The target is a DUF3137 domain-containing protein, or possibly one domain of it: MVEPKNYRIKSFVRERDFLANNFKNSYGYYLLDKPLYKEEIILHLSVDKEDNFVSINVNYANGTVFASFHNPDDRGNNNLYKKVVKAYNKLMSNMKDIFEEIEDENY

The starting binder is a nanobody of 120 residues: EVQLVESGGGLVQPGGSLTLSCAASGFLIKNAPMAWYRQAPGKKRELVAGVQINGATRYMDSVKGRFTISRDNAKNSVYLQMNSLRAEDTAVYYCAAYYWDLGLKLHKYWGQGTLVTVSS

Backbone model:
């Protein structure tokens, strides 16, 4: 089964790297909102400017959490889940200036 | 209405162990990345450990291998297991949550802190 890959922020990322990848410069955070499936499932990605903590939320357009992405127990036989995860993994792999894939469960 | 309440701090000898707890109310932690921060006297608050919604973890270098962050969504709580404690780990430890509300606004909530003192 396709799974969301784990990512961490690289050590020397600058504001220009975030802006080049369409992050919005917001108070305290760099924010990215990106559709993963039509206009129905949205990635909300934040990077805390103080410590580079990355938060990853995948939601329906109405703001409720897309639980299948975040919790294996909620997945079932979900073709939408598979499409969303493939889009997520592709998006994150295309932001090599900012993120690197974590091969295992640890940083 | 959102509250994060830390507990488990105290005095411990070098090399000892301590478990911190953070009980959340007013939101479900299963929907929020969670983190532990610490602040020593005269120093900036620093990220110690984080855990994503999916359980992926992150640690500052000086605590890797010694500290373990975990979440228990059923108890709506986050924990920090601290082993092999050193004097430099002395700080007030804070729980934090990165919560996206239904209006898609990001909030960072903080607990009140719990003091950990590592001393002979």
């Amino acid at each position: 089964m396709v799974e969301p890959k784990n990512y961490r922020i690289k050590s020397f990322v600058r504001e220009r790297d975030f802006l080049a990848n369409n992050f919005k410069n917001s108070y305290g955070y760099y924010l990215l909102d990106k559709p993963l499936y039509k206009e129905e499932i949205i990635l909300h990605l934040s990077v805390d400017k103080e410590d580079n903590f990355v938060s990853i939320n995948v939601n329906y357009a109405n703001g409720t959490v897309f639980a299948s992405f975040h919790n294996p127990d909620d997945r079932g036989n979900n073709n939408l889940y598979k499409k969303v995860v493939k889009a997520y993994n592709k998006l994150m792999s295309n932001m090599k200036d900012i993120f690197e894939e974590i091969e295992d469960e640890n940083y | 209405e959102v509250q994060l309440v830390e507990s488990g701090g105290g005095l411990v000898q070098p090399g000892g162990s301590l478990t911190l707890s953070c009980a959340a109310s007013g939101f479900l932690i299963k929907n929020a990345p969670m983190a532990w921060y610490r602040q020593a006297p005269g120093k900036k608050r620093e990220l110690v450990a984080g855990v994503q919604i999916n359980g992926a973890t992150r640690y500052m270098d000086s605590v890797k291998g010694r500290f373990t962050i975990s979440r228990d969504n059923a108890k709506n709580s986050v924990y920090l297991q601290m082993n092999s404690l050193r004097a430099e780990d002395t700080a007030v430890y804070y729980c934090a949550a990165y919560y996206w509300d239904l209006g898609l606004k990001l909030h960072k909530y903080w607990g009140q802190g719990t003091l950990v003192t590592v001393s002979s």

The site lies mostly on the target's strands, which present aromatic Y29 and F53 among polar H44, D48, S55 and N57. Target loops add D51 and G63 to V65, and a helix adds H70. The nanobody meets this surface with its binding loops, CDR1, CDR2 and CDR3, and with framework residues Y37 and L47.

Numbering is sequential along each chain and follows no antibody scheme. All structures and binding changes here are computed, and none has been checked by experiment. Each variant is made from the best design so far, the incumbent, and compared with it.

The first variant carries W100→Y in CDR3. The tryptophan rests against target L31, H44 and N57 and hydrogen-bonds to N57. With this mutation, binding is expected to persist about unchanged, so the starting design stays. The tyrosine still touches H44 and N57 but loses L31 and the hydrogen bond, which suggests that a smaller aromatic ring can do most of the work here.

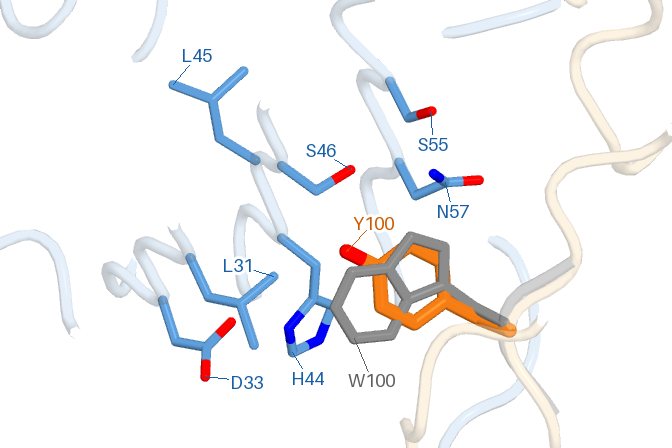
W100→Y is shown near target L31, H44 and N57, with the old side chain gray, the new one orange and target residues blue. Throughout, dashed lines are the polar contacts of just the one model drawn; the description keeps to bonds found in a majority of the models.

Next, P33→N in CDR1 is paired with R58→K in CDR2. The proline lies against target F53 and S55, while the arginine only grazes target D51, N52 and V54. As modelled, the pair leaves complex formation much as it was and is not kept. Binder N33 retains the proline's contacts and adds a hydrogen bond to target N57, K58 brushes target N52, and binder Q52 gains a hydrogen bond to the backbone of target I56. Such bonds may bring little net gain because polar groups give up water to form them.

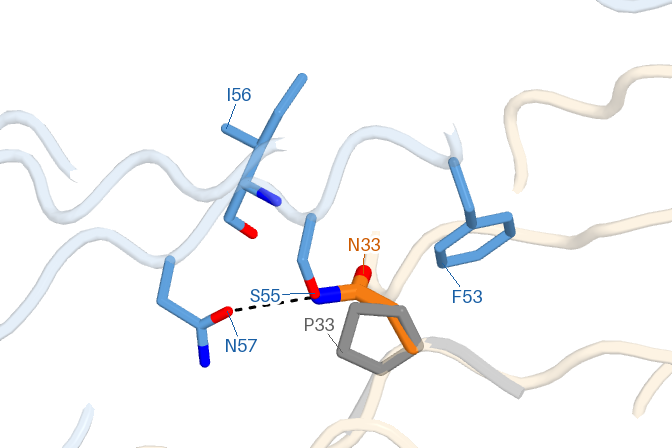
P33→N is shown with target F53, S55, I56 and N57.

G50→F and Y59→F in CDR2 come with L106→D in CDR3. Binder G50 and Y59 make faint contact with target F53 and Y107 respectively, and L106 leans on target Y29. This variant is predicted to bind less avidly than the incumbent and is dropped. No reliable bound arrangement emerges, so its contacts cannot be read. A ring may crowd position 50, or aspartate may be a poor partner for the aromatic face of Y29.

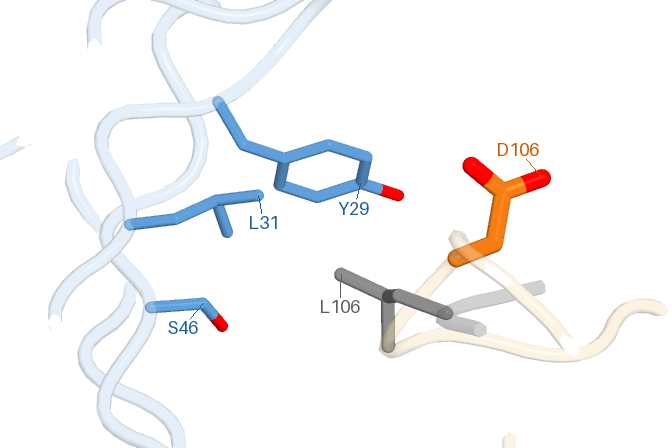
L106→D is shown with target Y29, L31 and S46.

I53→L changes a CDR2 residue that sits against target H70. The prediction is that the incumbent will be outperformed, and this variant takes its place. Leucine touches H70 too, so the contacts alone do not explain the gain. It has the same size as isoleucine but branches farther from the backbone, which may let it settle more comfortably.

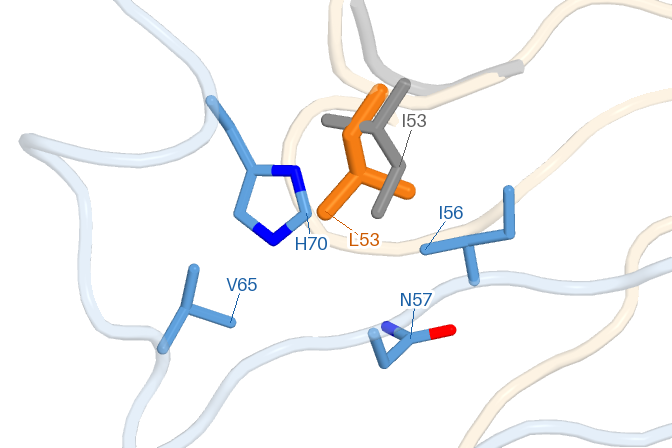
I53→L is shown with target I56, N57, V65 and H70.

On that background, P33→N is combined with L104→G in CDR3. The proline contacts target F53 and S55, and the leucine contacts target H44 and G63. This form is predicted to perform better than the incumbent, and both mutations are carried forward. Binder N33 again keeps the proline's contacts and hydrogen-bonds to target N57. G104 only skims H44, while binder W100 gains contact with target S46. Glycine may let CDR3 resettle, but neither mutation is tested alone, so the credit belongs to the pair.

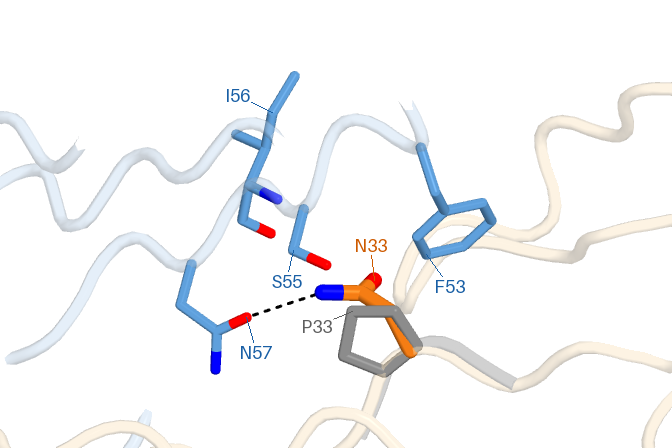
P33→N is shown beside target F53, S55, I56 and N57.

Q52→W, R58→K and Y59→M all fall in CDR2. In the incumbent, Q52 hydrogen-bonds to target Y107 and the backbone of target V54 and I56. R58 bonds to the backbone of target N52 and rests on Y107, which Y59 grazes. Together the mutations are expected to favor complex formation, and the variant becomes the incumbent.

Binder W52 now lies against target F53 while keeping the V54 bond, K58 stays on Y107, and M59 has no lasting contact. Elsewhere, binder N33 gains a hydrogen bond to the I56 backbone and binder Y98 reaches target S55. Covering F53 with a large aromatic ring is a plausible benefit, though the three effects cannot be separated.

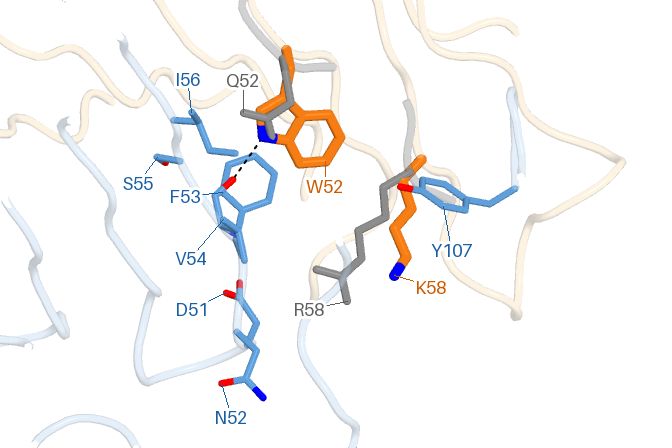
Q52→W and R58→K are shown with target D51 through I56 and Y107.

L53→E and K58→Y also alter CDR2. By now the leucine nestles against target N57, V65 and H70, and the lysine lies on target Y107. Predicted binding strength is far lower than for the incumbent, which stays. The variant has no dependable placement on the target. Partly burying a carboxylate where leucine met V65 could be costly, although the tyrosine may contribute.

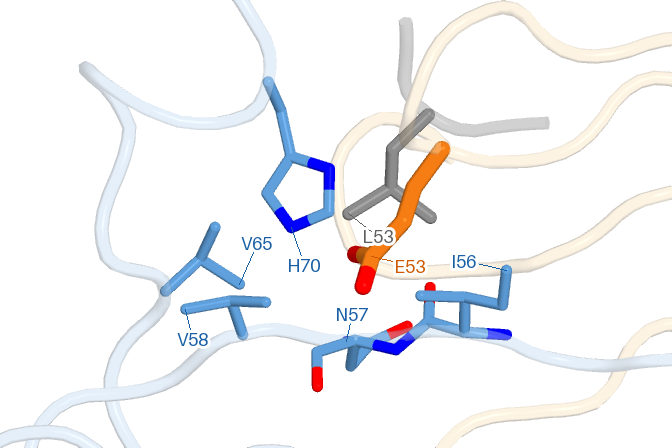
L53→E is laid onto the earlier design's pose, near target N57, V65 and H70.

Y98→A acts alone in CDR3. The tyrosine touches target Y29, D48, F53 and S55 and hydrogen-bonds to D48. With alanine there, binding is expected to weaken greatly, and the incumbent is retained. No convincing complex is modelled. This loss can be assigned to one position, probably because a methyl group replaces neither the ring between the target's aromatics nor the hydroxyl that meets D48.

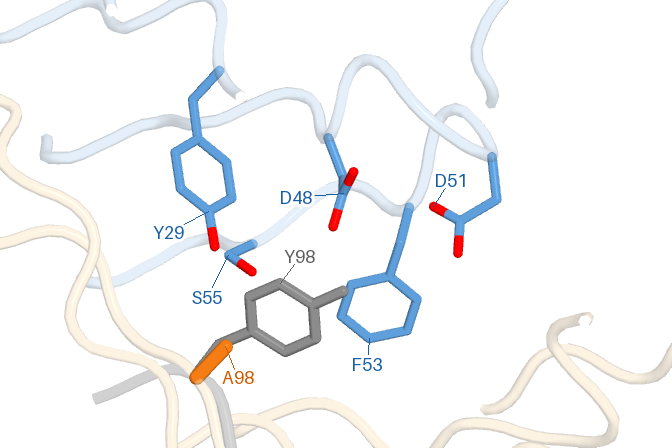
Y98→A is laid onto the earlier design's pose, near target Y29, D48, F53 and S55.

Another CDR3 variant combines Y98→N, D101→E and L102→D. Y98 holds the contacts just described, D101 brushes target G63, and L102 covers target G63 and T64. As modelled, the set strongly disfavors complex formation and is discarded, with no trustworthy pose to inspect. Losing the Y98 ring could be enough, as with alanine, and an extra negative charge may also be unwelcome at a site containing acidic residues.

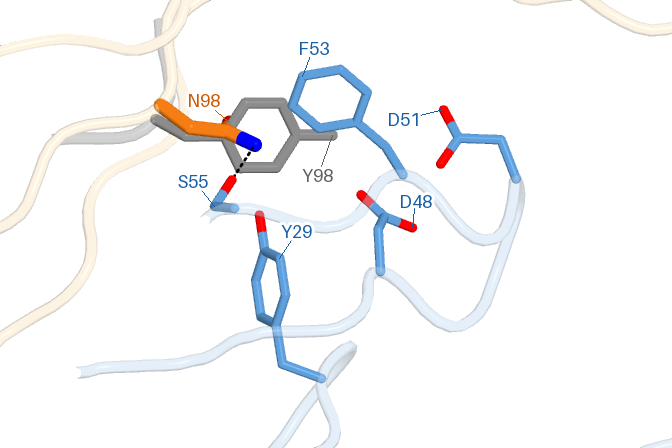
Y98→N is shown with target Y29, D48, F53 and S55.

N31→Q, W52→M and K108→Y span all three loops. Binder N31 touches target V65 and makes a backbone hydrogen bond to target N57, W52 engages target F53 and V54, and K108 forms a salt bridge with target D48. The variant is predicted to bind far less avidly than the incumbent and is set aside. Its placement is unresolved. Removing both an aromatic contact and a charge pair could explain the loss, but the blame cannot be divided.

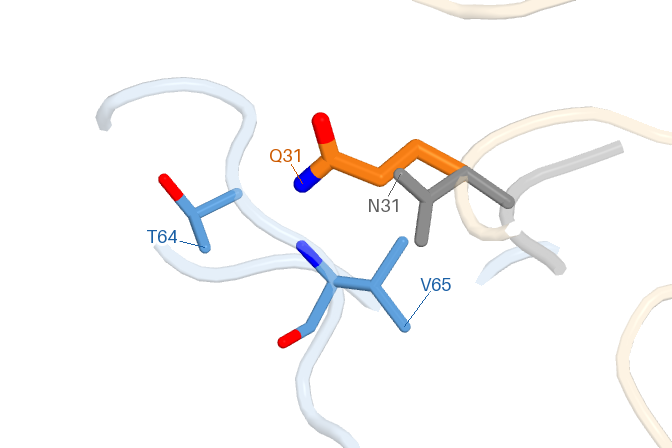
N31→Q is shown with target T64 and V65.

G50→N adds a side chain in CDR2 where glycine scarcely reaches target F53. The incumbent is expected to remain by far the better binder and is kept. The asparagine does contact F53, but binder A35 loses its own contact with that ring. The backbone hydrogen bonds from binder N31 to target N57 and from binder N33 to target I56 also disappear. Binder K58 gains a salt bridge with target E105 while nearing the like charge of target R8. The added bulk seems to shift the nanobody out of position, which would also fit the earlier variant containing G50→F.

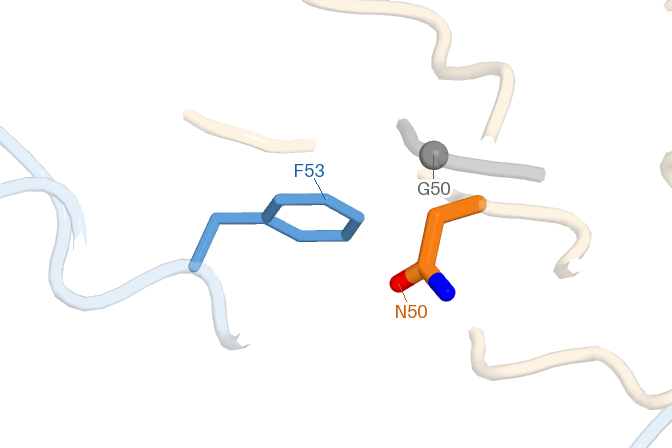
G50→N is shown with target F53.

K58→L in CDR2 is joined by D101→S and L106→K in CDR3. The old residues meet target Y107, G63 (lightly) and Y29, respectively. This form is predicted to perform far worse than the incumbent and is not kept. No bound structure can be assigned with confidence. Both variants that put a charge at binder position 106 fare poorly, hinting that Y29 prefers a nonpolar neighbor, though both carry other mutations.

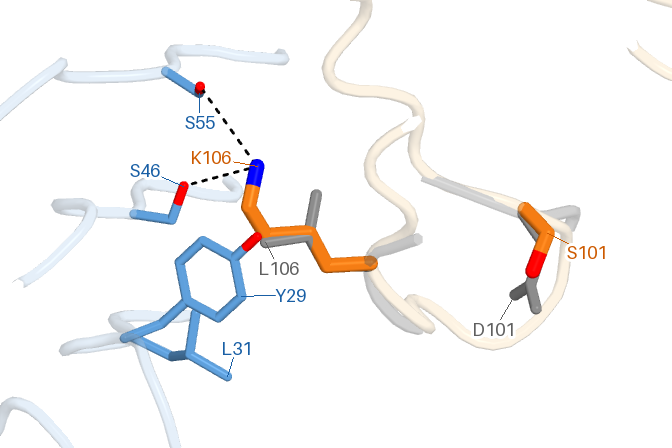
L106→K and D101→S are shown with target Y29, L31, S46 and S55.

N31→P in CDR1 comes with D101→N in CDR3. N31 touches target V65 and makes its backbone bond to target N57, while D101 skims target G63. Computed binding seems far weaker than for the incumbent, which stands, and the new contacts are uncertain. Proline lacks a backbone NH and restricts loop shape, so it could disrupt the link to N57, but D101→N is not ruled out.

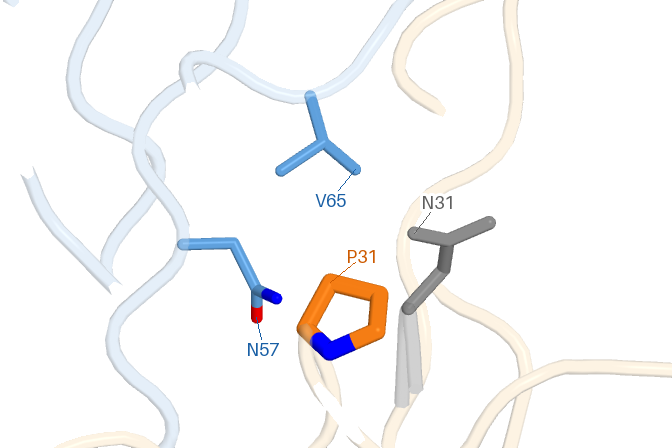
N31→P is shown with target N57 and V65.

N33→Y replaces the CDR1 asparagine that lies on target F53 and S55 and hydrogen-bonds to target N57 and the I56 backbone. When it is applied, binding is expected to weaken sharply, so asparagine stays. The variant finds no credible pose. Since proline and asparagine both fit here, tyrosine is probably too large for the space.

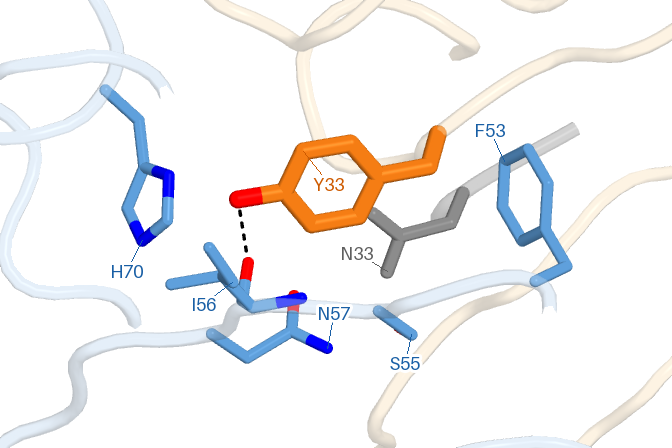
N33→Y is shown with target F53, S55, I56, N57 and H70.

K105→E reverses the charge of a CDR3 residue with no persistent target contact. It is predicted to leave complex formation essentially unaffected and is not carried forward. The glutamate also stays clear of the target, though binder K108 picks up contact with target Y29. Position 105 probably faces solvent, where either charge is comfortable.

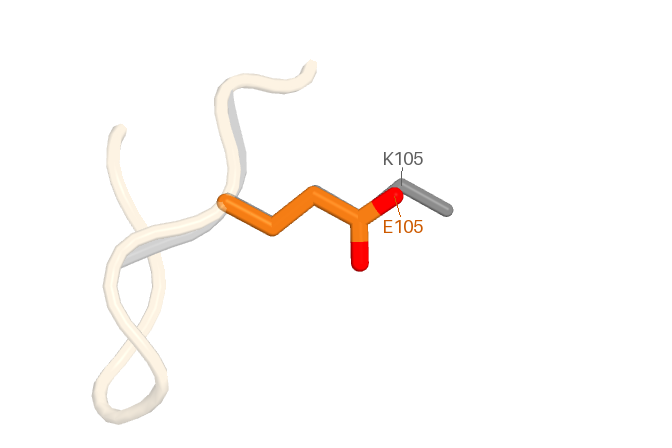
K105→E is shown, with no target residue near enough to draw.

N54→Q in CDR2 is paired with K108→L in CDR3. The asparagine rests on target H70, and the lysine pairs with target D48. This variant is expected to bind much less avidly than the incumbent and is dropped. Its bound geometry is unclear. Leucine cannot form the salt bridge, a shortcoming shared with the earlier K108→Y, although the longer glutamine could also crowd H70.

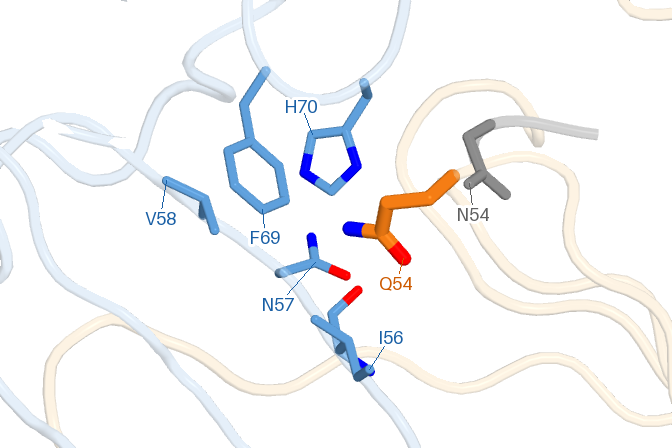
N54→Q is laid onto the earlier design's pose, near target I56, N57, F69 and H70.

W52→Y in CDR2 accompanies W100→F and L102→H in CDR3. W52 touches target F53 and bonds to the V54 backbone, W100 spreads over target H44, L45, S46 and N57, and L102 covers target G63 and T64. The incumbent is predicted to be much the better binder and stays. Binder Y52 keeps F53 but loses the hydrogen bond, F100 reaches only H44 and N57, and H102 trades the leucine's contacts for a hydrogen bond to the backbone of target N62. Binder N33 also loses its bond to target I56. Because tyrosine was tolerated at position 100, a smaller ring there is an incomplete explanation, and several losses may be adding up.

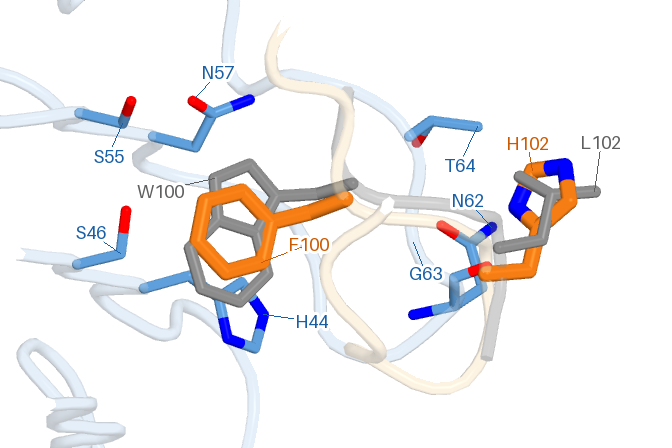
W100→F and L102→H are shown with target H44, S46, N57, N62, G63 and T64.

The best design overall carries P33→N, Q52→W, I53→L, R58→K, Y59→M and L104→G. It is predicted to bind far better than the starting nanobody, and its interface is modelled with confidence.

Its sequence is: EVQLVESGGGLVQPGGSLTLSCAASGFLIKNANMAWYRQAPGKKRELVAGVWLNGATKMMDSVKGRFTISRDNAKNSVYLQMNSLRAEDTAVYYCAAYYWDLGGKLHKYWGQGTLVTVSS

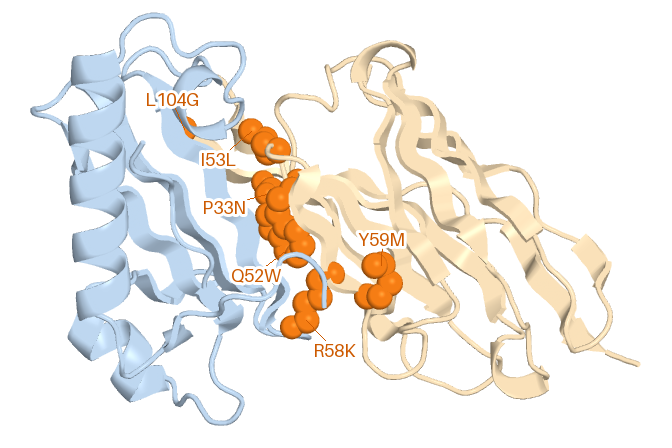
The whole final complex is shown with the target pale blue, the binder pale orange and side chains that differ from the start as orange spheres.

Against this target, the predictions favor a binder that surrounds target F53 while hydrogen-bonding along the strand from V54 to N57. The clearest preferences, each backed by a single mutation, are tyrosine at binder position 98, glycine at 50 and a compact residue at 33, where asparagine supplies hydrogen bonds. Leucine is likewise favored over isoleucine at binder position 53, beside target V65 and H70.

Combined mutations give more tentative support to binder W52 on target F53, K108 opposite target D48, N31 beside target N57, and nonpolar L102 and L106 against target T64 and Y29. Binder position 100 accepts tryptophan or tyrosine, at least in the starting design, while 104 needs no side chain and 105 takes either charge. Framework Y37 and L47 contact target D51, but neither is varied. The predictions argue against adding bulk at binder positions 33 or 50 and removing the ring at 98, and, less certainly, against placing charge at 53, 102 or 106 or giving up the positive charge at 108.